# Side-chain variation in a minibinder against a DUF7768 domain-containing protein

The target was a DUF7768 domain-containing protein.

Target sequence: MKLVYTAISKKLFYFKMHISKFVLEKDCIPLNPYMLWEYFMLDTIERDKIREANNTLVEKADELWVFGEVSDGVLAEIKLAKERQKPIKYFAVVDSKEIKEISKDEIEFEKELENTSKDEL

Starting binder sequence: GKEERRRLFLRMVEEAVEILRELDGDQEELEDAIRFFRHVAEDMGEADDPSGIASYYYVFKTIEDALLYLAAEDAKRQ

Computed backbone of the complex, before any changes:
Amino acid sequence: MKLVYTAISKKLFYFKMHISKFVLEKDCIPLNPYMLWEYFMLDTIERDKIREANNTLVEKADELWVFGEVSDGVLAEIKLAKERQKPIKYFAVVDSKEIKEISKDEIEFEKELENTSKDEL
Amino acid sequence: GKEERRRLFLRMVEEAVEILRELDGDQEELEDAIRFFRHVAEDMGEADDPSGIASYYYVFKTIEDALLYLAAEDAKRQ
Repeated sequence: MKLVYTAISKKLFYFKMHISKFVLEKDCIPLNPYMLWEYFMLDTIERDKIREANNTLVEKADELWVFGEVSDGVLAEIKLAKERQKPIKYFAVVDSKEIKEISKDEIEFEKELENTSKDEL
Repeated sequence: GKEERRRLFLRMVEEAVEILRELDGDQEELEDAIRFFRHVAEDMGEADDPSGIASYYYVFKTIEDALLYLAAEDAKRQ
């Protein structure tokens, strides 16, 4: 089974189990940092330590799958996956229920990234 | 049985909604969380889970995670 890092903004923290279930139902192993670090993903430990750990997980994964809007943290993970030539897939969360694969041209950025080019995806 | 389980899960959601509406947070995020809670409660109320413990845990954990996230975001605005 492929090992898949799930790149998720903290806005979907409570959606983490549903995302991991989706990945497993696709016959992939979900490597979900929110399932590993839980509470510590919510700015309750030094960001540099968590980011270093998650970067290591991205490098060990076979693929990176992006769920929902892209935050600055998720964008950094996408850039790392591109540098490591890992396959990347994009998914939308529809109506707080359904997860559907979308193209990178359909990806939305969180407000702080509203001027970011989709060429960075 | 399952009827009692469904009532429990929906009651848990309704109590969570009361708590969450007291937070001074983003209303779109609040409504997204509430919509997801109702979805999870319905799914777990019909799950083939004889003891109901795993189903209860999934509902509880979903609510707890939303409380943690939304409360943390509300605190940043204080």

All structures and effects on binding were computed rather than measured.

## Step 1

The predicted affinity conferred by glutamine in place of binder Ala33, phenylalanine in place of Arg35 and glutamine in place of Lys76 trailed that of the starting design, the initial baseline. Ala33 had rested against target Tyr14, Arg35 had lain along target Asp95 and Ser96, and Lys76 had formed a salt bridge with target Asp43. The variant could not be placed reliably, so crowding and lost charge attraction remained only possible explanations.

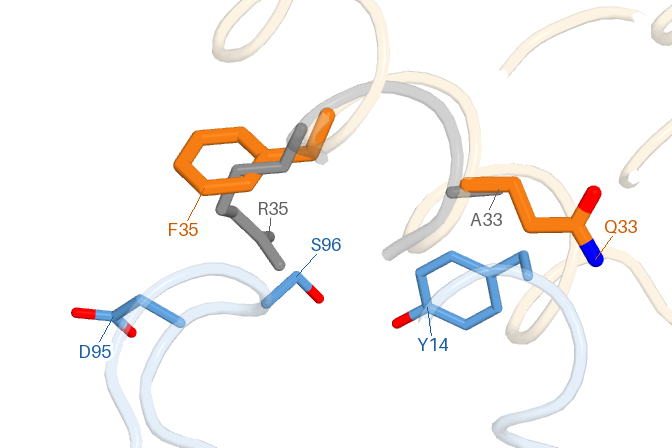
Phenylalanine in place of binder Arg35 and glutamine in place of Ala33 (old side chains gray, new orange), with target Tyr14, Asp95 and Ser96 (blue). The close-ups each come from a single predicted structure, whose polar contacts are dashed; the text goes by what most predictions agree on, which may be fewer bonds.

## Step 2

Owing to valine in place of binder Phe36 and serine in place of Thr62, the complex was predicted to weaken. Phe36 had nestled among target Tyr14, Phe15, His18 and Ser96, whereas Thr62 only grazed target Tyr14 and Met17. Loss of the ring seemed the likelier cause, although no dependable binding geometry emerged.

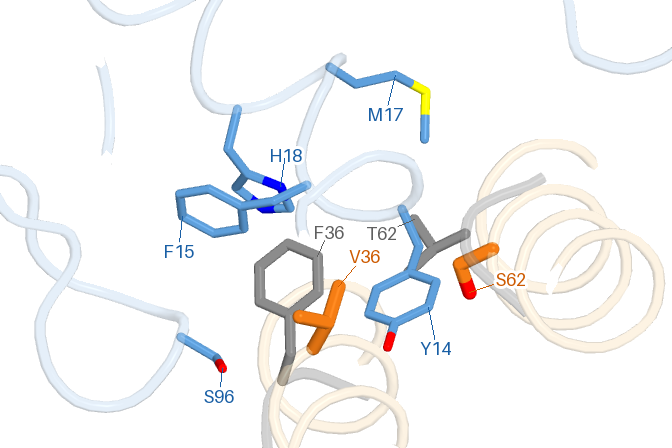
Valine in place of binder Phe36 and serine in place of Thr62, with target Tyr14, Phe15, Met17, His18 and Ser96.

## Step 3

Lysine was introduced in place of binder Asp32, and tyrosine in place of His39. Predicted affinity improved greatly, and both entered the baseline. Position 32 kept its backbone hydrogen bond to target Ser96. His39 had touched only target Lys97, while tyrosine also reached target His18. The larger ring may have filled this site better, but its effect was not separated from the charge reversal at position 32.

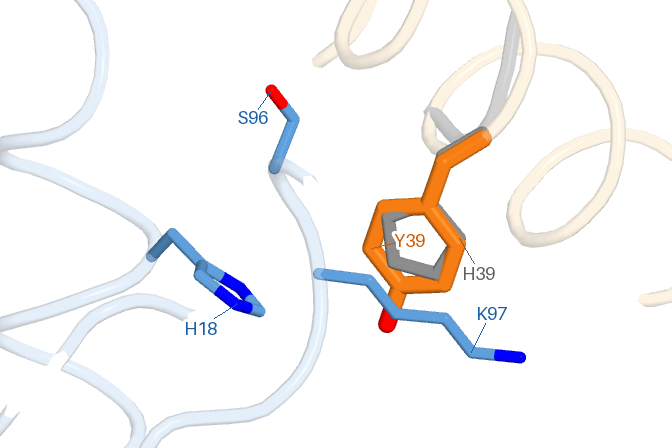
Tyrosine in place of binder His39, with target His18, Ser96 and Lys97.

## Step 4

The computed affinity conferred by aspartate in place of binder Tyr39, tyrosine in place of Lys61 and lysine in place of Asp65 fell far below the baseline's. The mutations removed the ring lying against target His18 and Lys97, along with the salt-bridge partners of target Glu38 (binder Lys61) and target Lys16 (binder Asp65). Any of these losses could have mattered, and the new arrangement was too uncertain to interpret.

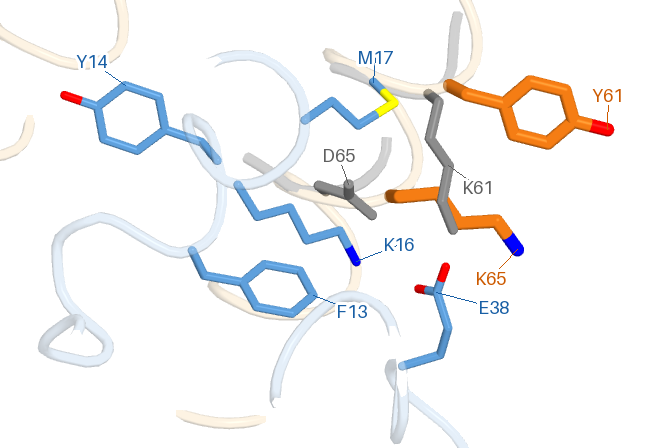
Tyrosine in place of binder Lys61 and lysine in place of Asp65, with target Phe13, Tyr14, Lys16, Met17 and Glu38.

## Step 5

With valine in place of binder Phe36, valine in place of Ala66 and tryptophan in place of Tyr69, the modelled complex weakened sharply. All three original residues had bordered target Tyr14. Shrinking one while enlarging the others may have spoiled the fit around that ring, though no trustworthy structure was obtained.

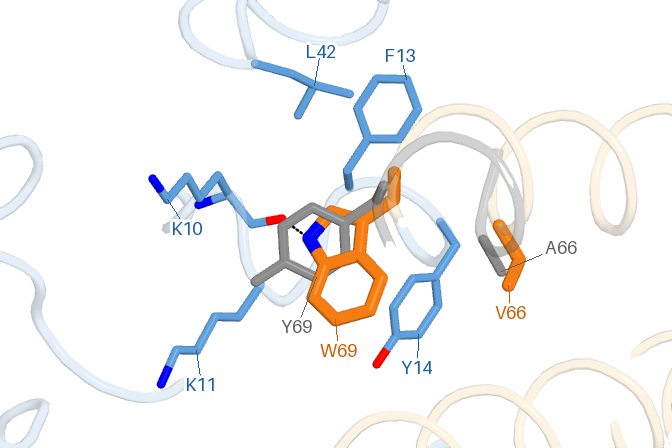
Tryptophan in place of binder Tyr69 and valine in place of Ala66, with target Lys10, Lys11, Phe13, Tyr14 and Leu42.

## Step 6

Valine was tested in place of binder Ala33, with aspartate in place of Tyr69. Predicted affinity worsened greatly. The binder adopted a different pose, in which Val33 still met target Tyr14. Tyr69 had covered target Lys10, Lys11, Tyr14 and Leu42, but aspartate found no lasting partner, suggesting that a short acid could not replace the ring even near lysines.

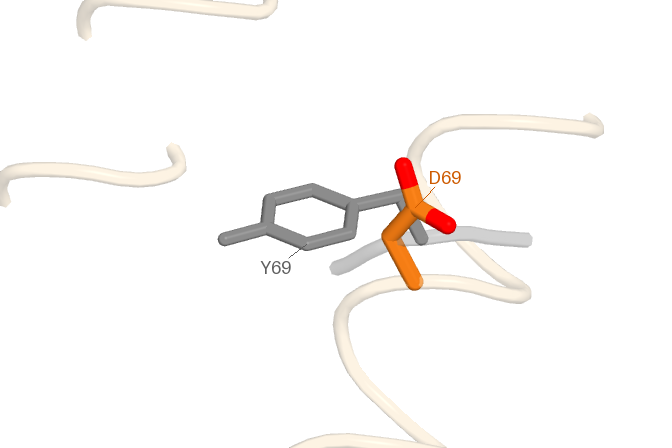
Aspartate in place of binder Tyr69, with the old binder superimposed on the new pose and no target residue close enough to draw.

## Step 7

The expected affinity conferred by phenylalanine in place of binder Tyr58 and glutamate in place of Lys61 lagged far behind the baseline's. Both positions stayed against target Met17. However, removing the tyrosine hydroxyl eliminated a hydrogen bond to the backbone of target His18, and reversing the charge abolished the salt bridge to target Glu38. Packing alone appeared insufficient here.

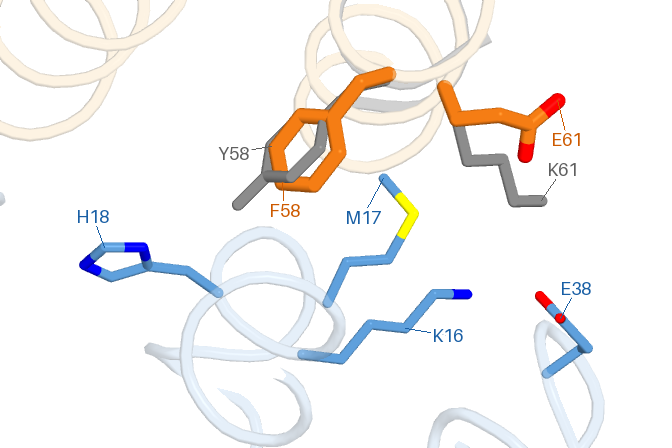
Glutamate in place of binder Lys61 and phenylalanine in place of Tyr58, with target Lys16, Met17, His18 and Glu38.

## Step 8

Owing to valine in place of binder Ala33, leucine in place of Ala66 and histidine in place of Lys76, the complex was predicted to weaken substantially. Val33 retained contact with target Tyr14, but Leu66 and the neighbouring binder Asp65 lost it, perhaps because the site could not accommodate more bulk. Position 76 exchanged its salt bridge with target Asp43 for hydrogen bonds to target Lys10 and Arg47.

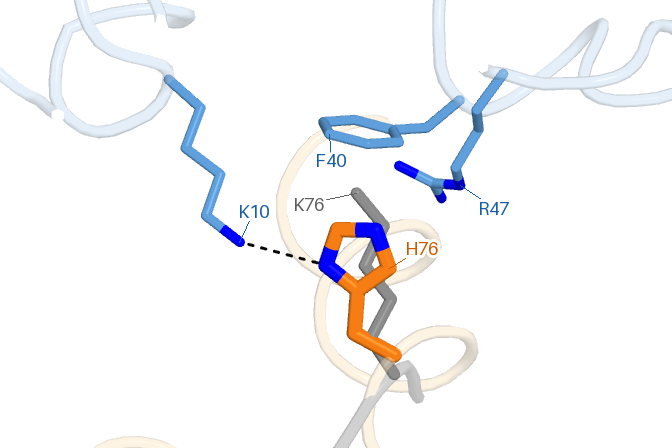
Histidine in place of binder Lys76, with the old binder superimposed on the new pose, beside target Lys10, Phe40 and Arg47.

## Step 9

Tyrosine was placed alone at binder Glu29. Computed affinity worsened markedly. Glutamate had only brushed target Lys11 and Tyr14, whereas tyrosine packed against both and hydrogen-bonded to the latter's backbone. Meanwhile, binder Tyr58 lost its hydrogen bond to target His18, and binder Tyr69 left target Tyr14. Accommodating the new ring apparently disturbed more valuable interactions.

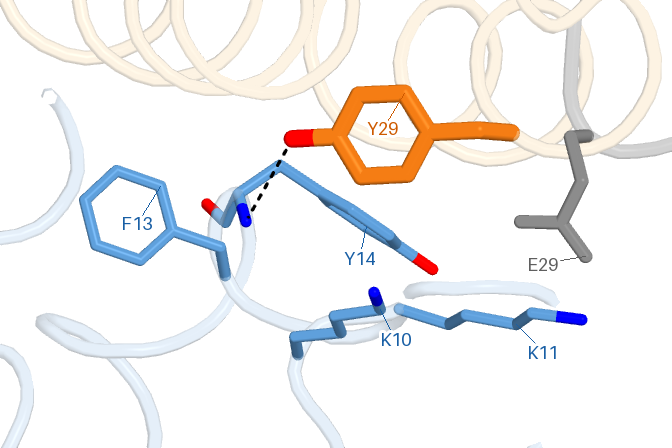
Tyrosine in place of binder Glu29, with target Lys10, Lys11, Phe13 and Tyr14.

## Step 10

The predicted affinity conferred by lysine in place of binder Phe60 and phenylalanine in place of Leu70 exceeded that of the baseline, and both were carried forward. Neither position steadily touched the target before or after. Elsewhere, binder Glu29 gained packing and a salt bridge with target Lys11, while binder Tyr69 lost contact with target Tyr14. The benefit may therefore have come indirectly, through an adjustment of the helices.

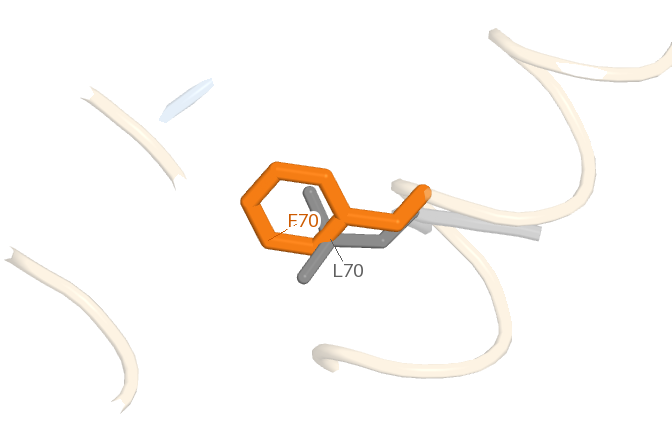
Phenylalanine in place of binder Leu70, with no target residue near enough to draw.

## Step 11

With arginine in place of binder Lys2 and tyrosine in place of Lys61, the modelled complex weakened greatly. Position 2 remained outside the interface. Lys61 had lain against target Met17 and paired with target Glu38, whereas tyrosine scarcely reached the methionine and offered no positive charge. This made position 61 the more probable source of the loss.

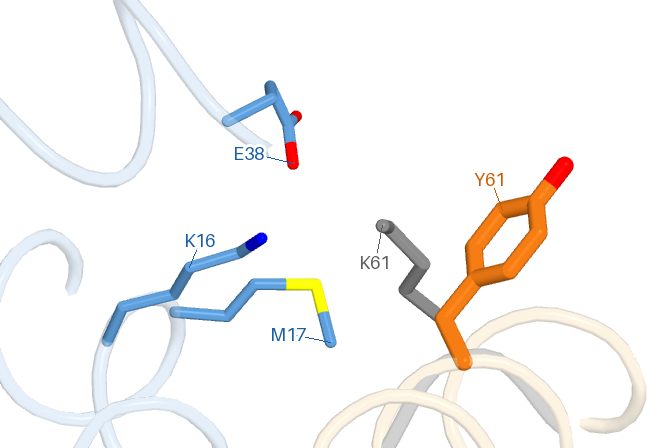
Tyrosine in place of binder Lys61, with target Lys16, Met17 and Glu38.

## Step 12

This step put lysine in place of binder Arg35, glutamate in place of Lys61 and serine in place of Asp65. Predicted affinity worsened. Lys35 gained a salt bridge to target Asp95. Glu61 took over the pairing with target Lys16, to which Ser65 hydrogen-bonded, but also sat near the like charge of target Glu38. That repulsion, with the loss of contact between binder Tyr39 and target His18, may have outweighed the new bonds.

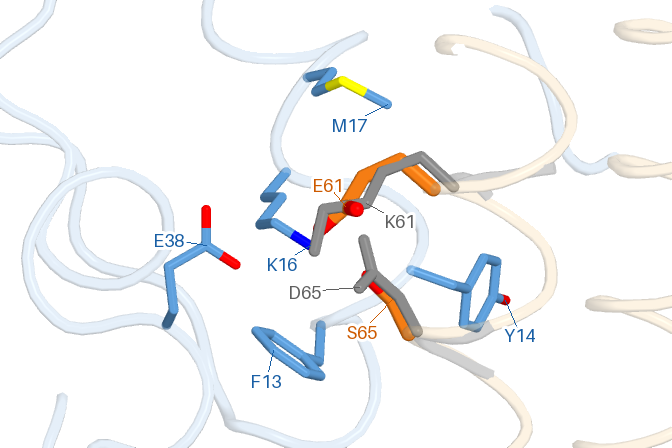
Serine in place of binder Asp65 and glutamate in place of Lys61, with target Phe13, Tyr14, Lys16, Met17 and Glu38.

## Step 13

The computed affinity conferred by isoleucine in place of binder Phe36 trailed the baseline's by a wide margin. Isoleucine still met target Tyr14, Phe15 and Ser96 but no longer reached target His18, which made new contacts with binder Tyr58. This single mutation suggested that the pocket needed the reach and flat face of a ring as well as hydrophobicity.

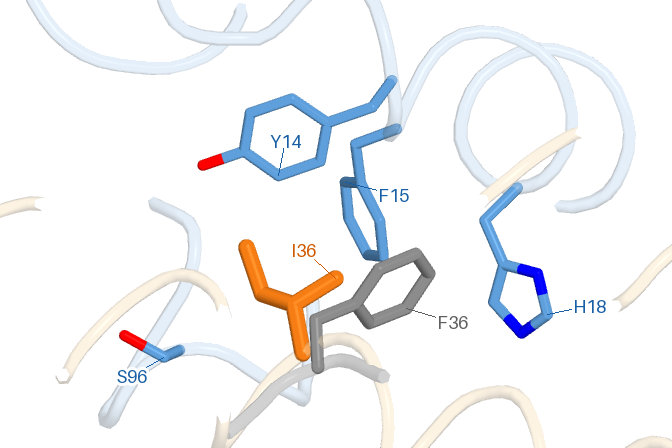
Isoleucine in place of binder Phe36, with target Tyr14, Phe15, His18 and Ser96.

## Step 14

Owing to tyrosine in place of binder Glu73, the complex was expected to weaken. Glutamate had made only glancing contact with target Lys10. Tyrosine lay against target Lys10, Leu42 and Asp43, hydrogen-bonding to the leucine backbone and the aspartate. These added contacts did not explain the decline, although removing a negative charge near the lysine might have contributed.

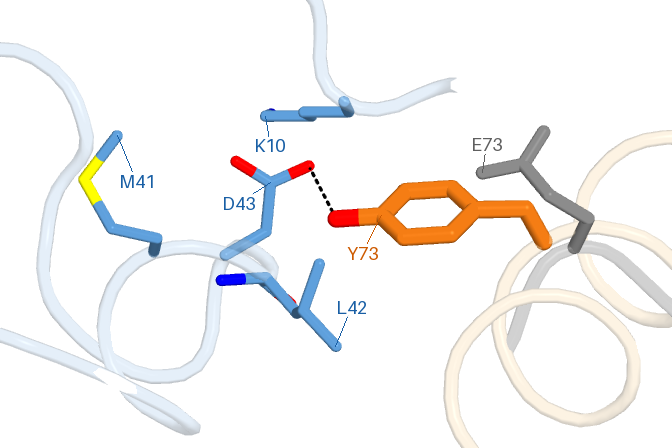
Tyrosine in place of binder Glu73, with target Lys10, Met41, Leu42 and Asp43.

## Step 15

Valine was introduced in place of binder Gly25. Predicted affinity improved, and the mutation joined the baseline. Neither residue at this loop position engaged the target, so contacts offered no explanation. Valine restricts the backbone more than glycine does and may have steadied the connection between the first two helices.

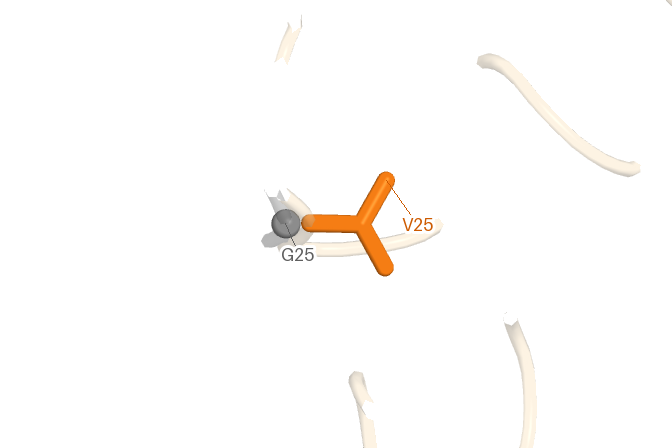
Valine in place of binder Gly25, with no target residue close enough to show.

## Step 16

The modelled affinity conferred by lysine in place of binder Glu22, leucine in place of Phe37 and glutamate in place of Ala71 surpassed the baseline's, and all three were retained. None of these positions held a persistent target contact in either design. However, binder Leu68 now reached target Leu42, and binder Phe70 met target Tyr14. The third helix may have settled more favorably, though no single mutation could be credited.

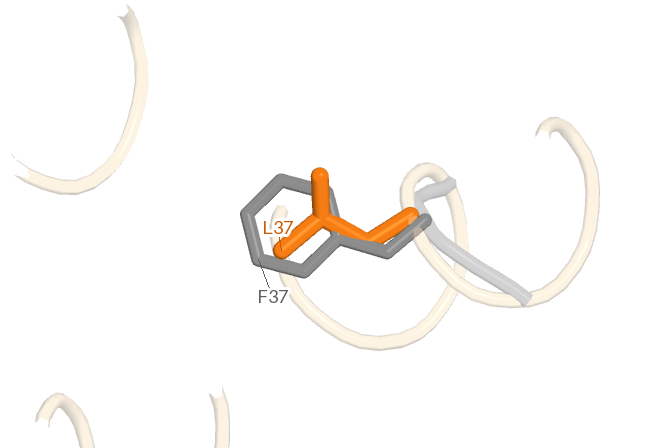
Leucine in place of binder Phe37, with no target residue near enough to show.

## Step 17

With glutamine in place of binder Tyr39 and proline in place of Asp65, the complex was predicted to weaken severely. Glutamine lost the ring's contacts with target His18 and Lys97. Proline touched target Phe13, Tyr14 and Lys16 but could not form a salt bridge, and binder Lys61 also lost its pairing with target Glu38. Lacking a backbone amide hydrogen, proline may additionally have strained the helix.

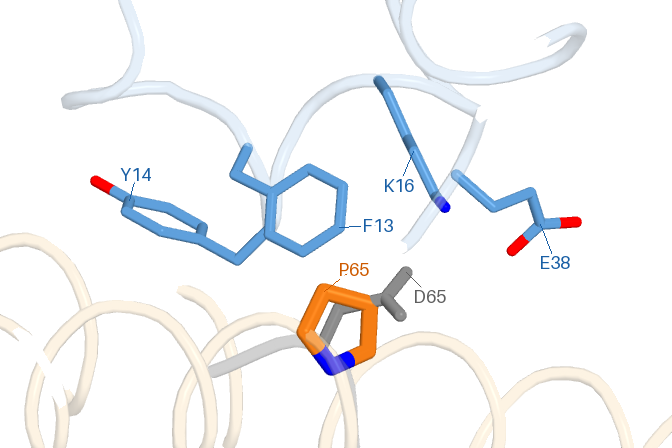
Proline in place of binder Asp65, with target Phe13, Tyr14, Lys16 and Glu38.

## Step 18

This step combined aspartate in place of binder Tyr39, valine in place of binder Asp43 and isoleucine in place of Lys76. Computed affinity worsened greatly. Asp39 stayed against target Lys97 and hydrogen-bonded to target Ser96 but did not reach target His18, while binder Lys32 and Phe36 lost their contacts with that serine. Neither Val43 nor Ile76 engaged the target, so removal of the ring seemed the likeliest cause.

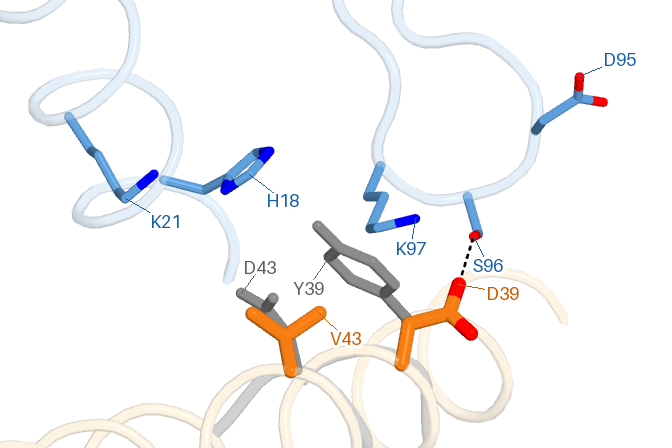
Aspartate in place of binder Tyr39 and valine in place of binder Asp43, with target His18, Lys21, Asp95, Ser96 and Lys97.

## Step 19

The predicted affinity conferred by leucine in place of binder Asp65 fell far short of the baseline's. Leucine preserved the packing against target Phe13 and Tyr14 but merely touched target Lys16, with which aspartate had formed a salt bridge. Because the two side chains branch similarly, the result pointed to the value of the negative charge, despite its proximity to target Glu38.

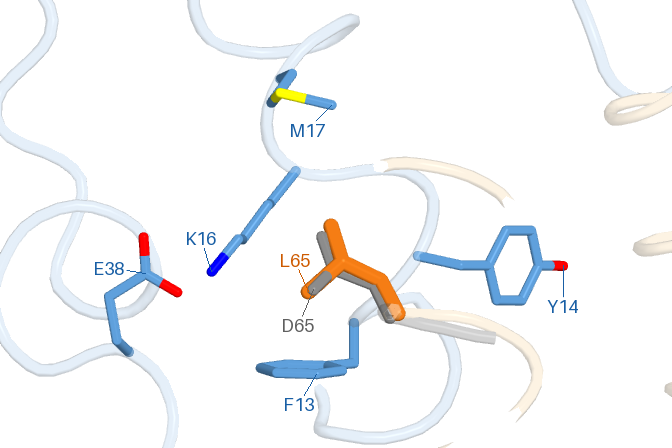
Leucine in place of binder Asp65, with target Phe13, Tyr14, Lys16, Met17 and Glu38.

## The final design and the target's preferences

The best design was that of step 16, whose predicted binding far exceeded that of the start. It carried Lys32 and Tyr39 from step 3, Lys60 and Phe70 from step 10, Val25 from step 15, and Lys22, Leu37 and Glu71 from step 16.

Final binder sequence: GKEERRRLFLRMVEEAVEILRKLDVDQEELEKAIRFLRYVAEDMGEADDPSGIASYYYVKKTIEDALLYFEAEDAKRQ

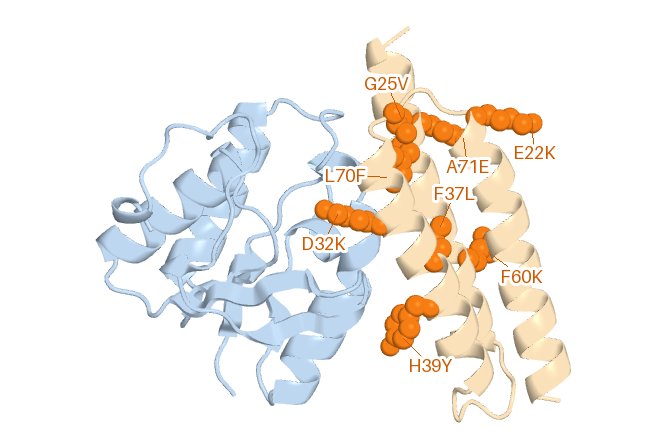
The final complex, with the target pale blue, the binder pale orange and side chains differing from the start as orange spheres.

The predictions favored an interface carried by the binder's second and third helices. On the second, they preferred aromatic rings: phenylalanine at position 36, among target Tyr14, Phe15, His18 and Ser96, and tyrosine at 39, against target His18 and Lys97. On the third, they preferred complementary charges, with lysine at 61 facing target Glu38 and aspartate at 65 facing target Lys16. Binder tyrosines flanked this pair, Tyr58 bonding to the backbone of target His18 and Tyr69 covering target Lys10, Lys11 and Phe13. Alanines at binder positions 33 and 66 appeared to leave room for target Tyr14. Among these preferences, only those at 36 and 65 were supported by single mutations; the rest were inferred from combinations.

The predictions disfavored variants that removed these rings, neutralized or reversed the paired charges, or enlarged the alanines. They also preferred glutamate to tyrosine at binder positions 29 and 73, even though tyrosine touched more of the target. What they favored was a conserved aromatic and charged centre, supported by changes in the surrounding scaffold.